# Designing a minibinder against a Pseudomonas immunity protein

The target is an Immunity protein 30 domain-containing protein from Pseudomonas, possibly a single domain of it. The binding site is a mostly helical surface, which a 79-residue minibinder meets chiefly with its second and third helices.

Target sequence: MKSDALTDTLLKLENAFNDSGEGAVRRIDACIAEVAQLADPASIGPLLSLLDDEAEYDVVMYSLIHAAEHFADPVYVPALLAALPGLLEHSPRWAQVLFTRVLNSEPARLEMVRALREAAAAVKAAALELANSINQQSPEFLAKTMVILVAAQPAA

Starting binder: MISEEEDKKIFKMLKKLIKDFIKKGISYLEAFMLLTKVIMEILEKYGLIDDDKEMMKFLERVGKFFEKNYEKLLKKLKK

Predicted structure:
Amino acid sequence: MKSDALTDTLLKLENAFNDSGEGAVRRIDACIAEVAQLADPASIGPLLSLLDDEAEYDVVMYSLIHAAEHFADPVYVPALLAALPGLLEHSPRWAQVLFTRVLNSEPARLEMVRALREAAAAVKAAALELANSINQQSPEFLAKTMVILVAAQPAA
Amino acid sequence: MISEEEDKKIFKMLKKLIKDFIKKGISYLEAFMLLTKVIMEILEKYGLIDDDKEMMKFLERVGKFFEKNYEKLLKKLKK
């Protein structure tokens, strides 16, 4: 069970997303900052779940990403991987943004390799799908995605 | 670990595979995926699959080699 503070703060954030009136960006950013101040790794999944390819405000999406990415790679990367199947289903554009940001950081990419070896089949499948999509759109990533293709292979 | 001699043999074989893929009309991305399967066997043979940092370094070299050689060989073979 999440702490009462995290649960309450996440509820405020969700409500801010549902209130699209004047000042919406400022209110959402303030709620994201409150979540970030708790420094609770359990916030990563919920923050990422609010990503939306059809969002009116891209700046708010990046605020969510930055709040999640604030955690160290050994904390952030496994949480991102766990979220990937849901992200691919609901927010594939943002899933690709998050994934490529990890690929562009050698330390984060190494953590992803390590986490993928131990990941559930659904997570491995999501990572493979993203790697293939990236290869189709941005062939300059081939050296980085080859690592993912290798790490996400099922155990024999 | 891979000796300098074995490294040269590996990359000579990879170049031949890329040439064969092109001759068969295999696309850039499909050739990359097929090459990845061959690389899995190499990583296991030389124990690189168990050393994440060394594995990543080797795979980066393979990816750059593929990118450089596929385009060059494609131009040669289309004449």

The site extends from target E106 to Q153, so residues numbered above 100 are the target's and the rest are the binder's. All structures and binding effects here are computed, not measured. Each candidate is compared with the baseline, the best design so far.

1. Q: Does T36->V reduce the binder's affinity for the target? A: No, predicted affinity seems steady. This helix 2 position rests against target L149 with either side chain, although binder L43 loses contact with V150. Valine is similar to threonine in shape, so the hydroxyl appears dispensable. The baseline keeps T36.

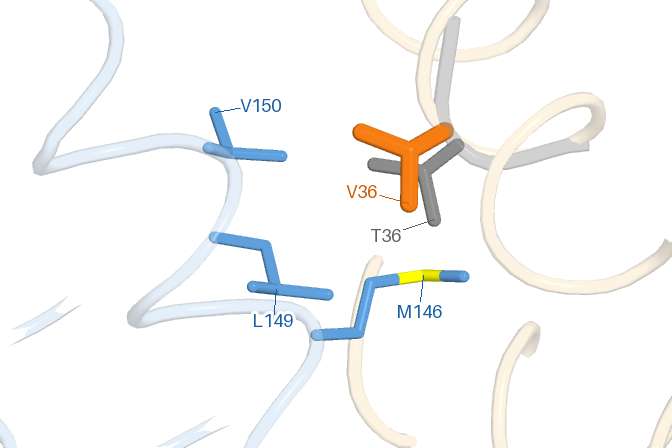
T36->V near target M146, L149 and V150, with the old side chain gray, the new one orange and target residues blue. These views use one predicted model apiece and draw its polar contacts as dashes; a bond that most other predictions lack is treated as absent in the text.

2. Q: Is M40->L likely to hurt the interaction? A: Yes, it likely hurts it badly. M40, in helix 2, lies against target V150 and Q153, but with leucine no reliable bound arrangement emerges. A flexible, unbranched chain may fit where a branched one cannot, though there are no dependable new contacts to confirm this. M40 stays.

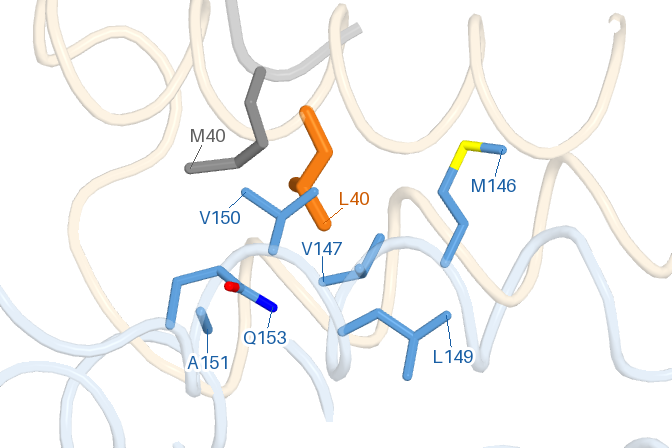
M40->L laid onto the earlier design's pose, near target M146, V147, L149, V150, A151 and Q153.

3. Q: Only variants that improve binding are worth keeping. Does M33->K qualify? A: It doesn't; predicted binding is about flat. Methionine in helix 2 touches target L149, whereas lysine merely grazes N132. That hydrophobic contact seems to contribute little by itself. The baseline is unchanged.

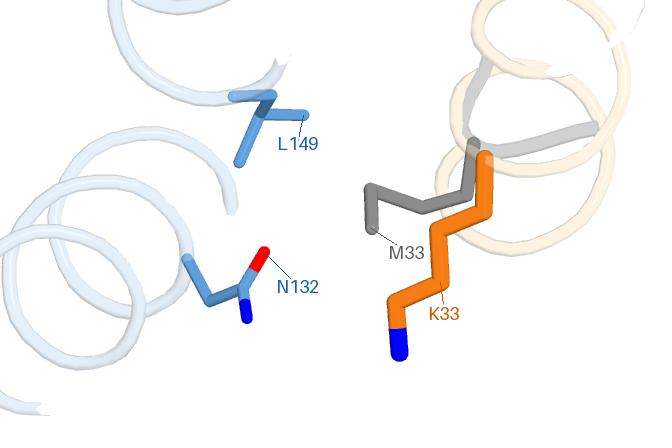
M33->K beside target N132 and L149.

4. Q: Does G63->A reduce affinity? A: No, predicted affinity increases. Glycine in helix 3 hardly reaches target A143, while alanine sits against both L142 and A143. Binder I39 also gains contact with M146, and E60 loses its packing on A143. The added methyl group probably fills a small gap, and alanine generally steadies a helix better than glycine. This candidate becomes the baseline.

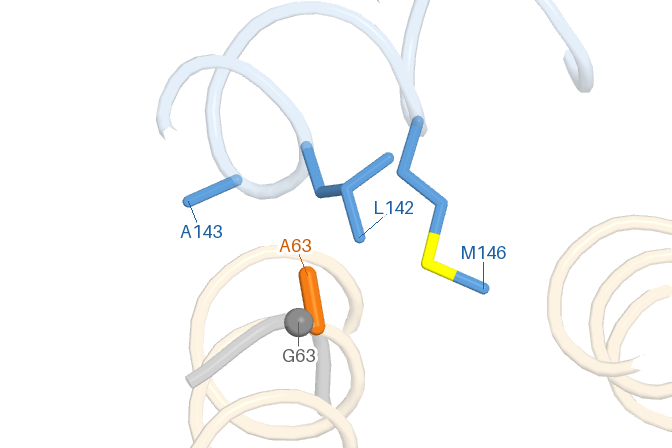
G63->A beside target L142, A143 and M146.

5. Q: Is L29->F likely to hurt the interaction? A: Yes, it likely does. Both side chains lie against target N135 and Q136 from helix 2, but with phenylalanine, binder D52 loses contact with V113, A63 with L142 and K64 with A143. The larger ring may shift the binder enough to loosen helix 3. L29 stays.

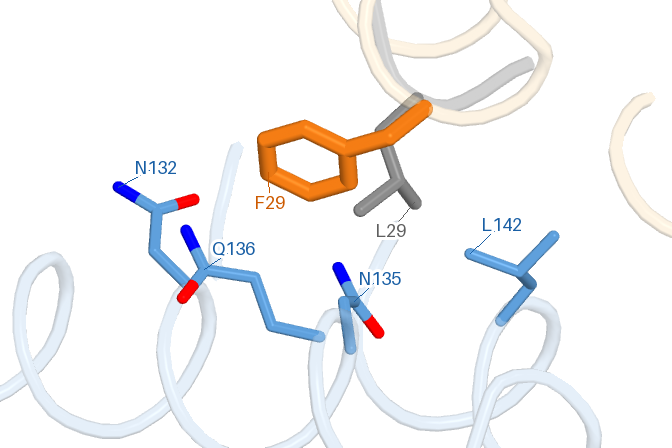
L29->F among target N132, N135, Q136 and L142.

6. Q: Does E60->I qualify as an improvement? A: It doesn't; predicted binding goes down. Glutamate and isoleucine alike only brush target A143 from helix 3, so the extra hydrophobic surface finds little to cover. Binder A63 loses contact with L142 and K64 with A143, perhaps because a beta-branched side chain suits this helix less well. E60 stays.

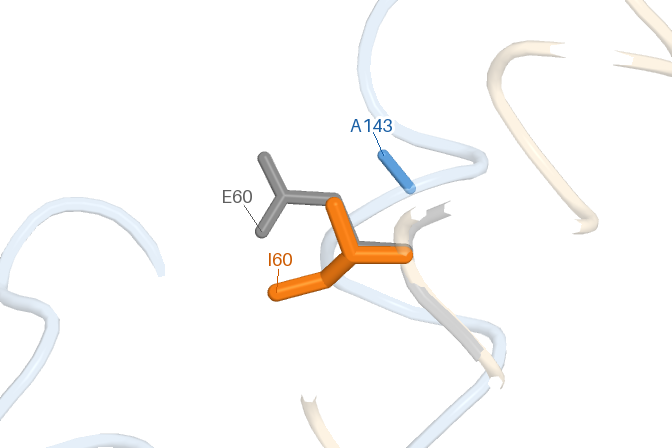
E60->I beside target A143.

7. Q: Does M55->L reduce affinity? A: No, computed affinity increases. This helix 3 position trades contacts with target R117 and V150 for one with V147. The binder also loses L43's contact with V150, I49's backbone hydrogen bond to R117 and D52's salt bridge with R114. Leucine may sit more snugly on the nonpolar valine, but the contacts alone don't explain the gain. The baseline now carries both A63 and L55.

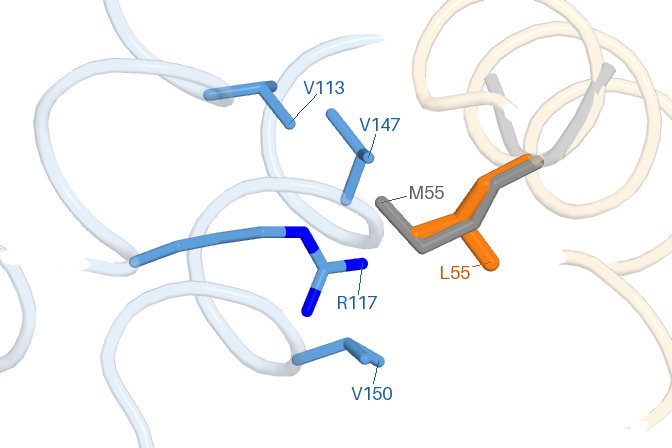
M55->L among target V113, R117, V147 and V150.

8. Q: Is L55->A likely to hurt the interaction? A: Yes, it likely hurts it severely. Leucine reaches target V147, while alanine makes no consistent contact with the target. The position appears to need a hydrophobic side chain long enough to span the gap. L55 stays.

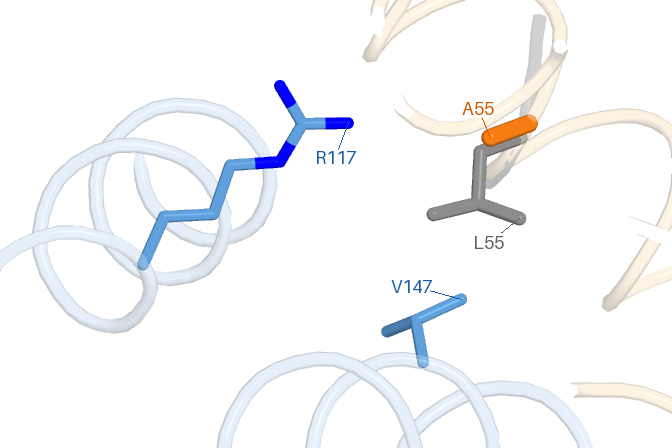
L55->A near target R117 and V147.

9. Q: On the baseline that includes L55, does L29->F qualify as an improvement? A: It doesn't; predicted binding falls sharply. Leucine touches target N135 and Q136, whereas the ring now leaves Q136 and lies on N132 and N135. Phenylalanine fares poorly on both baselines, suggesting that it is the wrong size or shape for this spot. L29 stays.

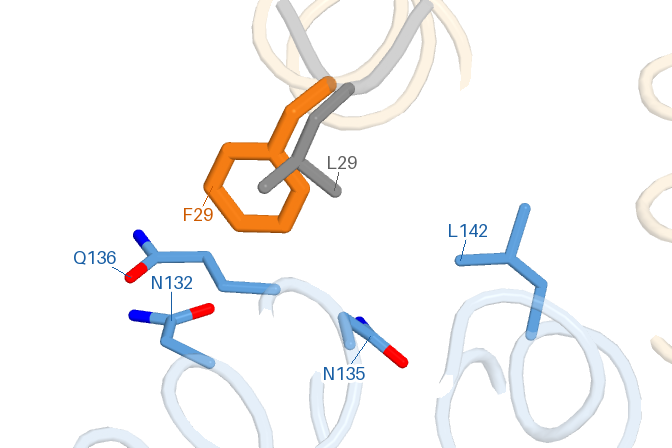
L29->F near target N132, N135, Q136 and L142.

10. Q: Does F32->L reduce affinity? A: Yes, predicted affinity drops steeply. From helix 2, phenylalanine spans target L142, M146 and L149, while leucine touches N135 and L142. Binder Y28 also loses contact with L142, M33 with L149 and T36 with M146. The I49 hydrogen bond and the D52 salt bridge with R114 return, but apparently cannot replace the ring's broad hydrophobic coverage. F32 stays.

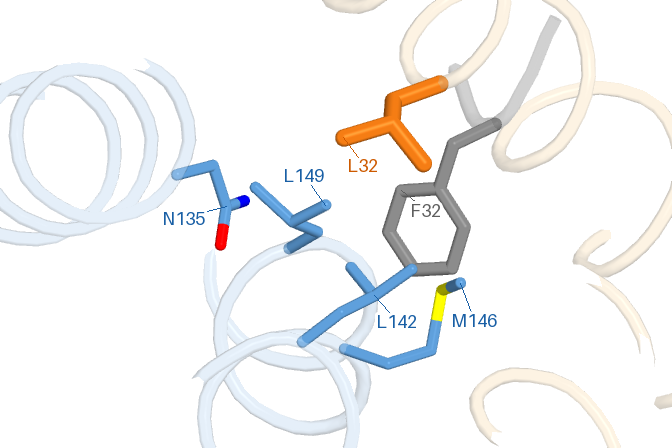
F32->L among target N135, L142, M146 and L149.

11. Q: Is L59->S likely to hurt the interaction? A: Yes, it likely hurts it a great deal. Leucine in helix 3 covers target M146, V147 and V150. Serine misses V150, and binder V62 and A63 lose contact with M146 and L142, respectively. Elsewhere, T36 meets L149, I39 meets V150, D50 forms a salt bridge with R117, and E60 no longer sits near the like-charged E106. These gains seem unable to offset a small polar residue in a hydrophobic patch. L59 stays.

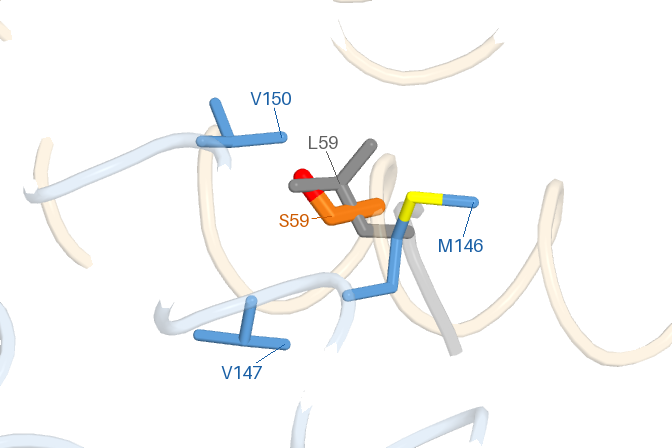
L59->S beside target M146, V147 and V150.

12. Q: Does L29->E qualify as an improvement? A: It doesn't; predicted binding goes far down. Leucine's contacts with target N135 and Q136 vanish, and glutamate finds no stable partner. Although those residues are polar, they seem to serve as a packing surface, and a charged group probably prefers water. L29 stays.

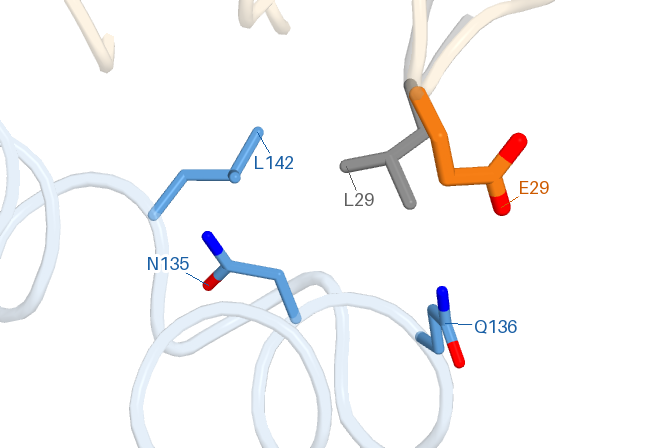
L29->E near target N135, Q136 and L142.

13. Q: Does L29->T reduce affinity? A: Yes, modelled affinity decreases greatly. Threonine only skims target N135 and Q136, where leucine packs. Binder T36 gains L149 and I49 regains its hydrogen bond to R117, but I39 loses M146, and A63 loses both L142 and M146. With larger, charged and smaller replacements all faring worse, this position seems to favor leucine's shape and nonpolar character. L29 stays.

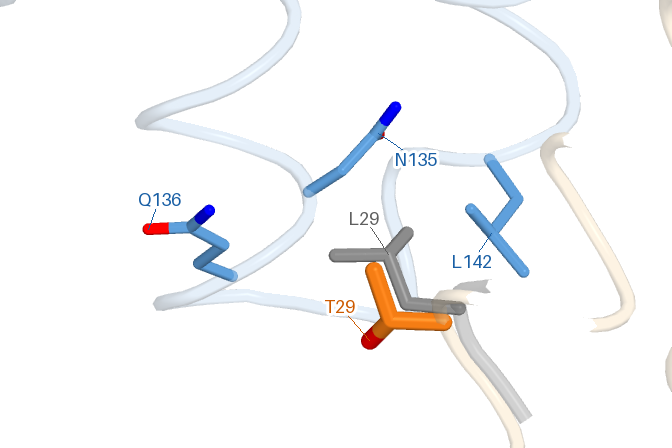
L29->T near target N135, Q136 and L142.

14. Q: Is M56->Q likely to hurt the interaction? A: Yes, it likely hurts it considerably. Methionine in helix 3 lies against target E106, R109, L110 and V147, and glutamine retains only L110 and V147. Binder D52 also stops packing against V113 and R114, and K53 against L110. The side chains are similar in length, so the cost probably comes from placing a polar amide against nonpolar surface. M56 stays.

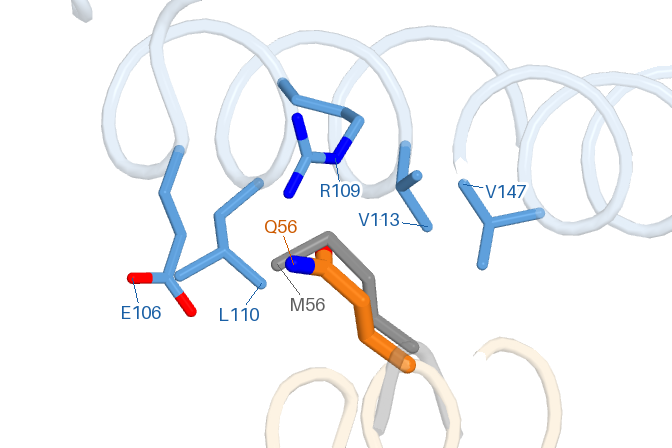
M56->Q among target E106, R109, L110, V113 and V147.

15. Q: Does F32->T qualify as an improvement? A: It doesn't; predicted binding is much weaker. Threonine keeps target L142 but cannot reach M146 or L149. Nearby, binder Y28 moves from L142 to P139, T36 moves from M146 to L149, L35 picks up M146, and M33 loses L149. As with leucine, a smaller side chain seems unable to stand in for the ring. F32 stays.

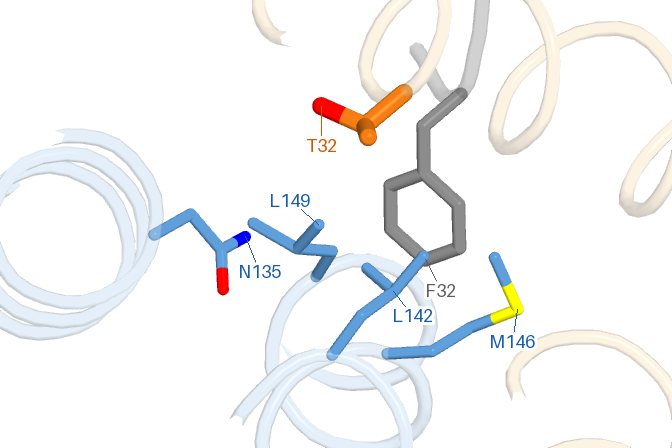
F32->T near target N135, L142, M146 and L149.

16. Q: Does E67->K reduce affinity? A: No, predicted affinity seems steady. Glutamate in helix 3 rests on target L142, while lysine just brushes E140. Opposite charges could attract here, but no salt bridge appears, and the position seems peripheral. The baseline keeps E67.

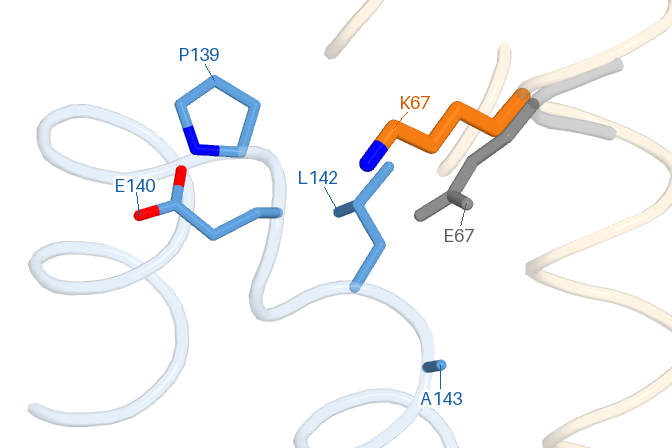
E67->K near target P139, E140, L142 and A143.

The best design overall carries G63->A + M55->L. It is predicted to bind far better than the starting binder, and its interface is modelled with confidence.

Final binder: MISEEEDKKIFKMLKKLIKDFIKKGISYLEAFMLLTKVIMEILEKYGLIDDDKELMKFLERVAKFFEKNYEKLLKKLKK

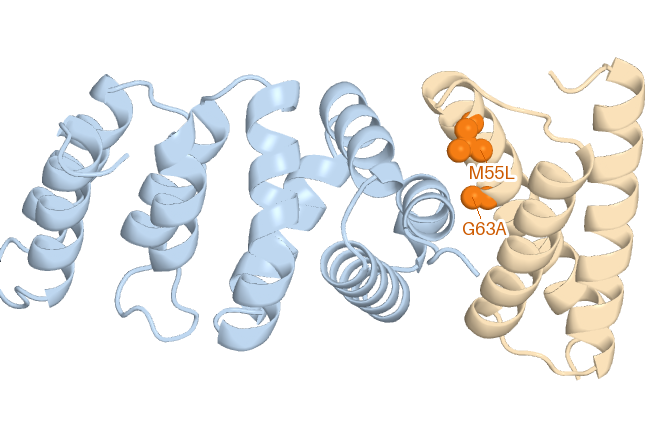
The final complex, with the target pale blue, the binder pale orange and the side chains from G63->A + M55->L as orange spheres.

The predictions favor close hydrophobic coverage of target L142, A143, M146, V147, L149 and V150. On binder helix 2, that means a broad aromatic ring at 32 and methionine rather than leucine at 40, with leucine at 29 against target N135 and Q136. On helix 3, they favor leucine at 55 and 59, alanine over glycine at 63, and methionine at 56, reaching toward target L110.

Binder positions 33, 36 and 67 tolerate the replacements tried, without a predicted gain. Position 60 does better with glutamate, which forms a salt bridge with target R109 in the final model, than with isoleucine. The changes to avoid are shrinking the side chains at 32, 55 or 59, making 29, 56 or 59 polar, and placing a bulky ring at 29. Added salt bridges and hydrogen bonds near target R114 and R117 are not predicted to make up for lost hydrophobic packing.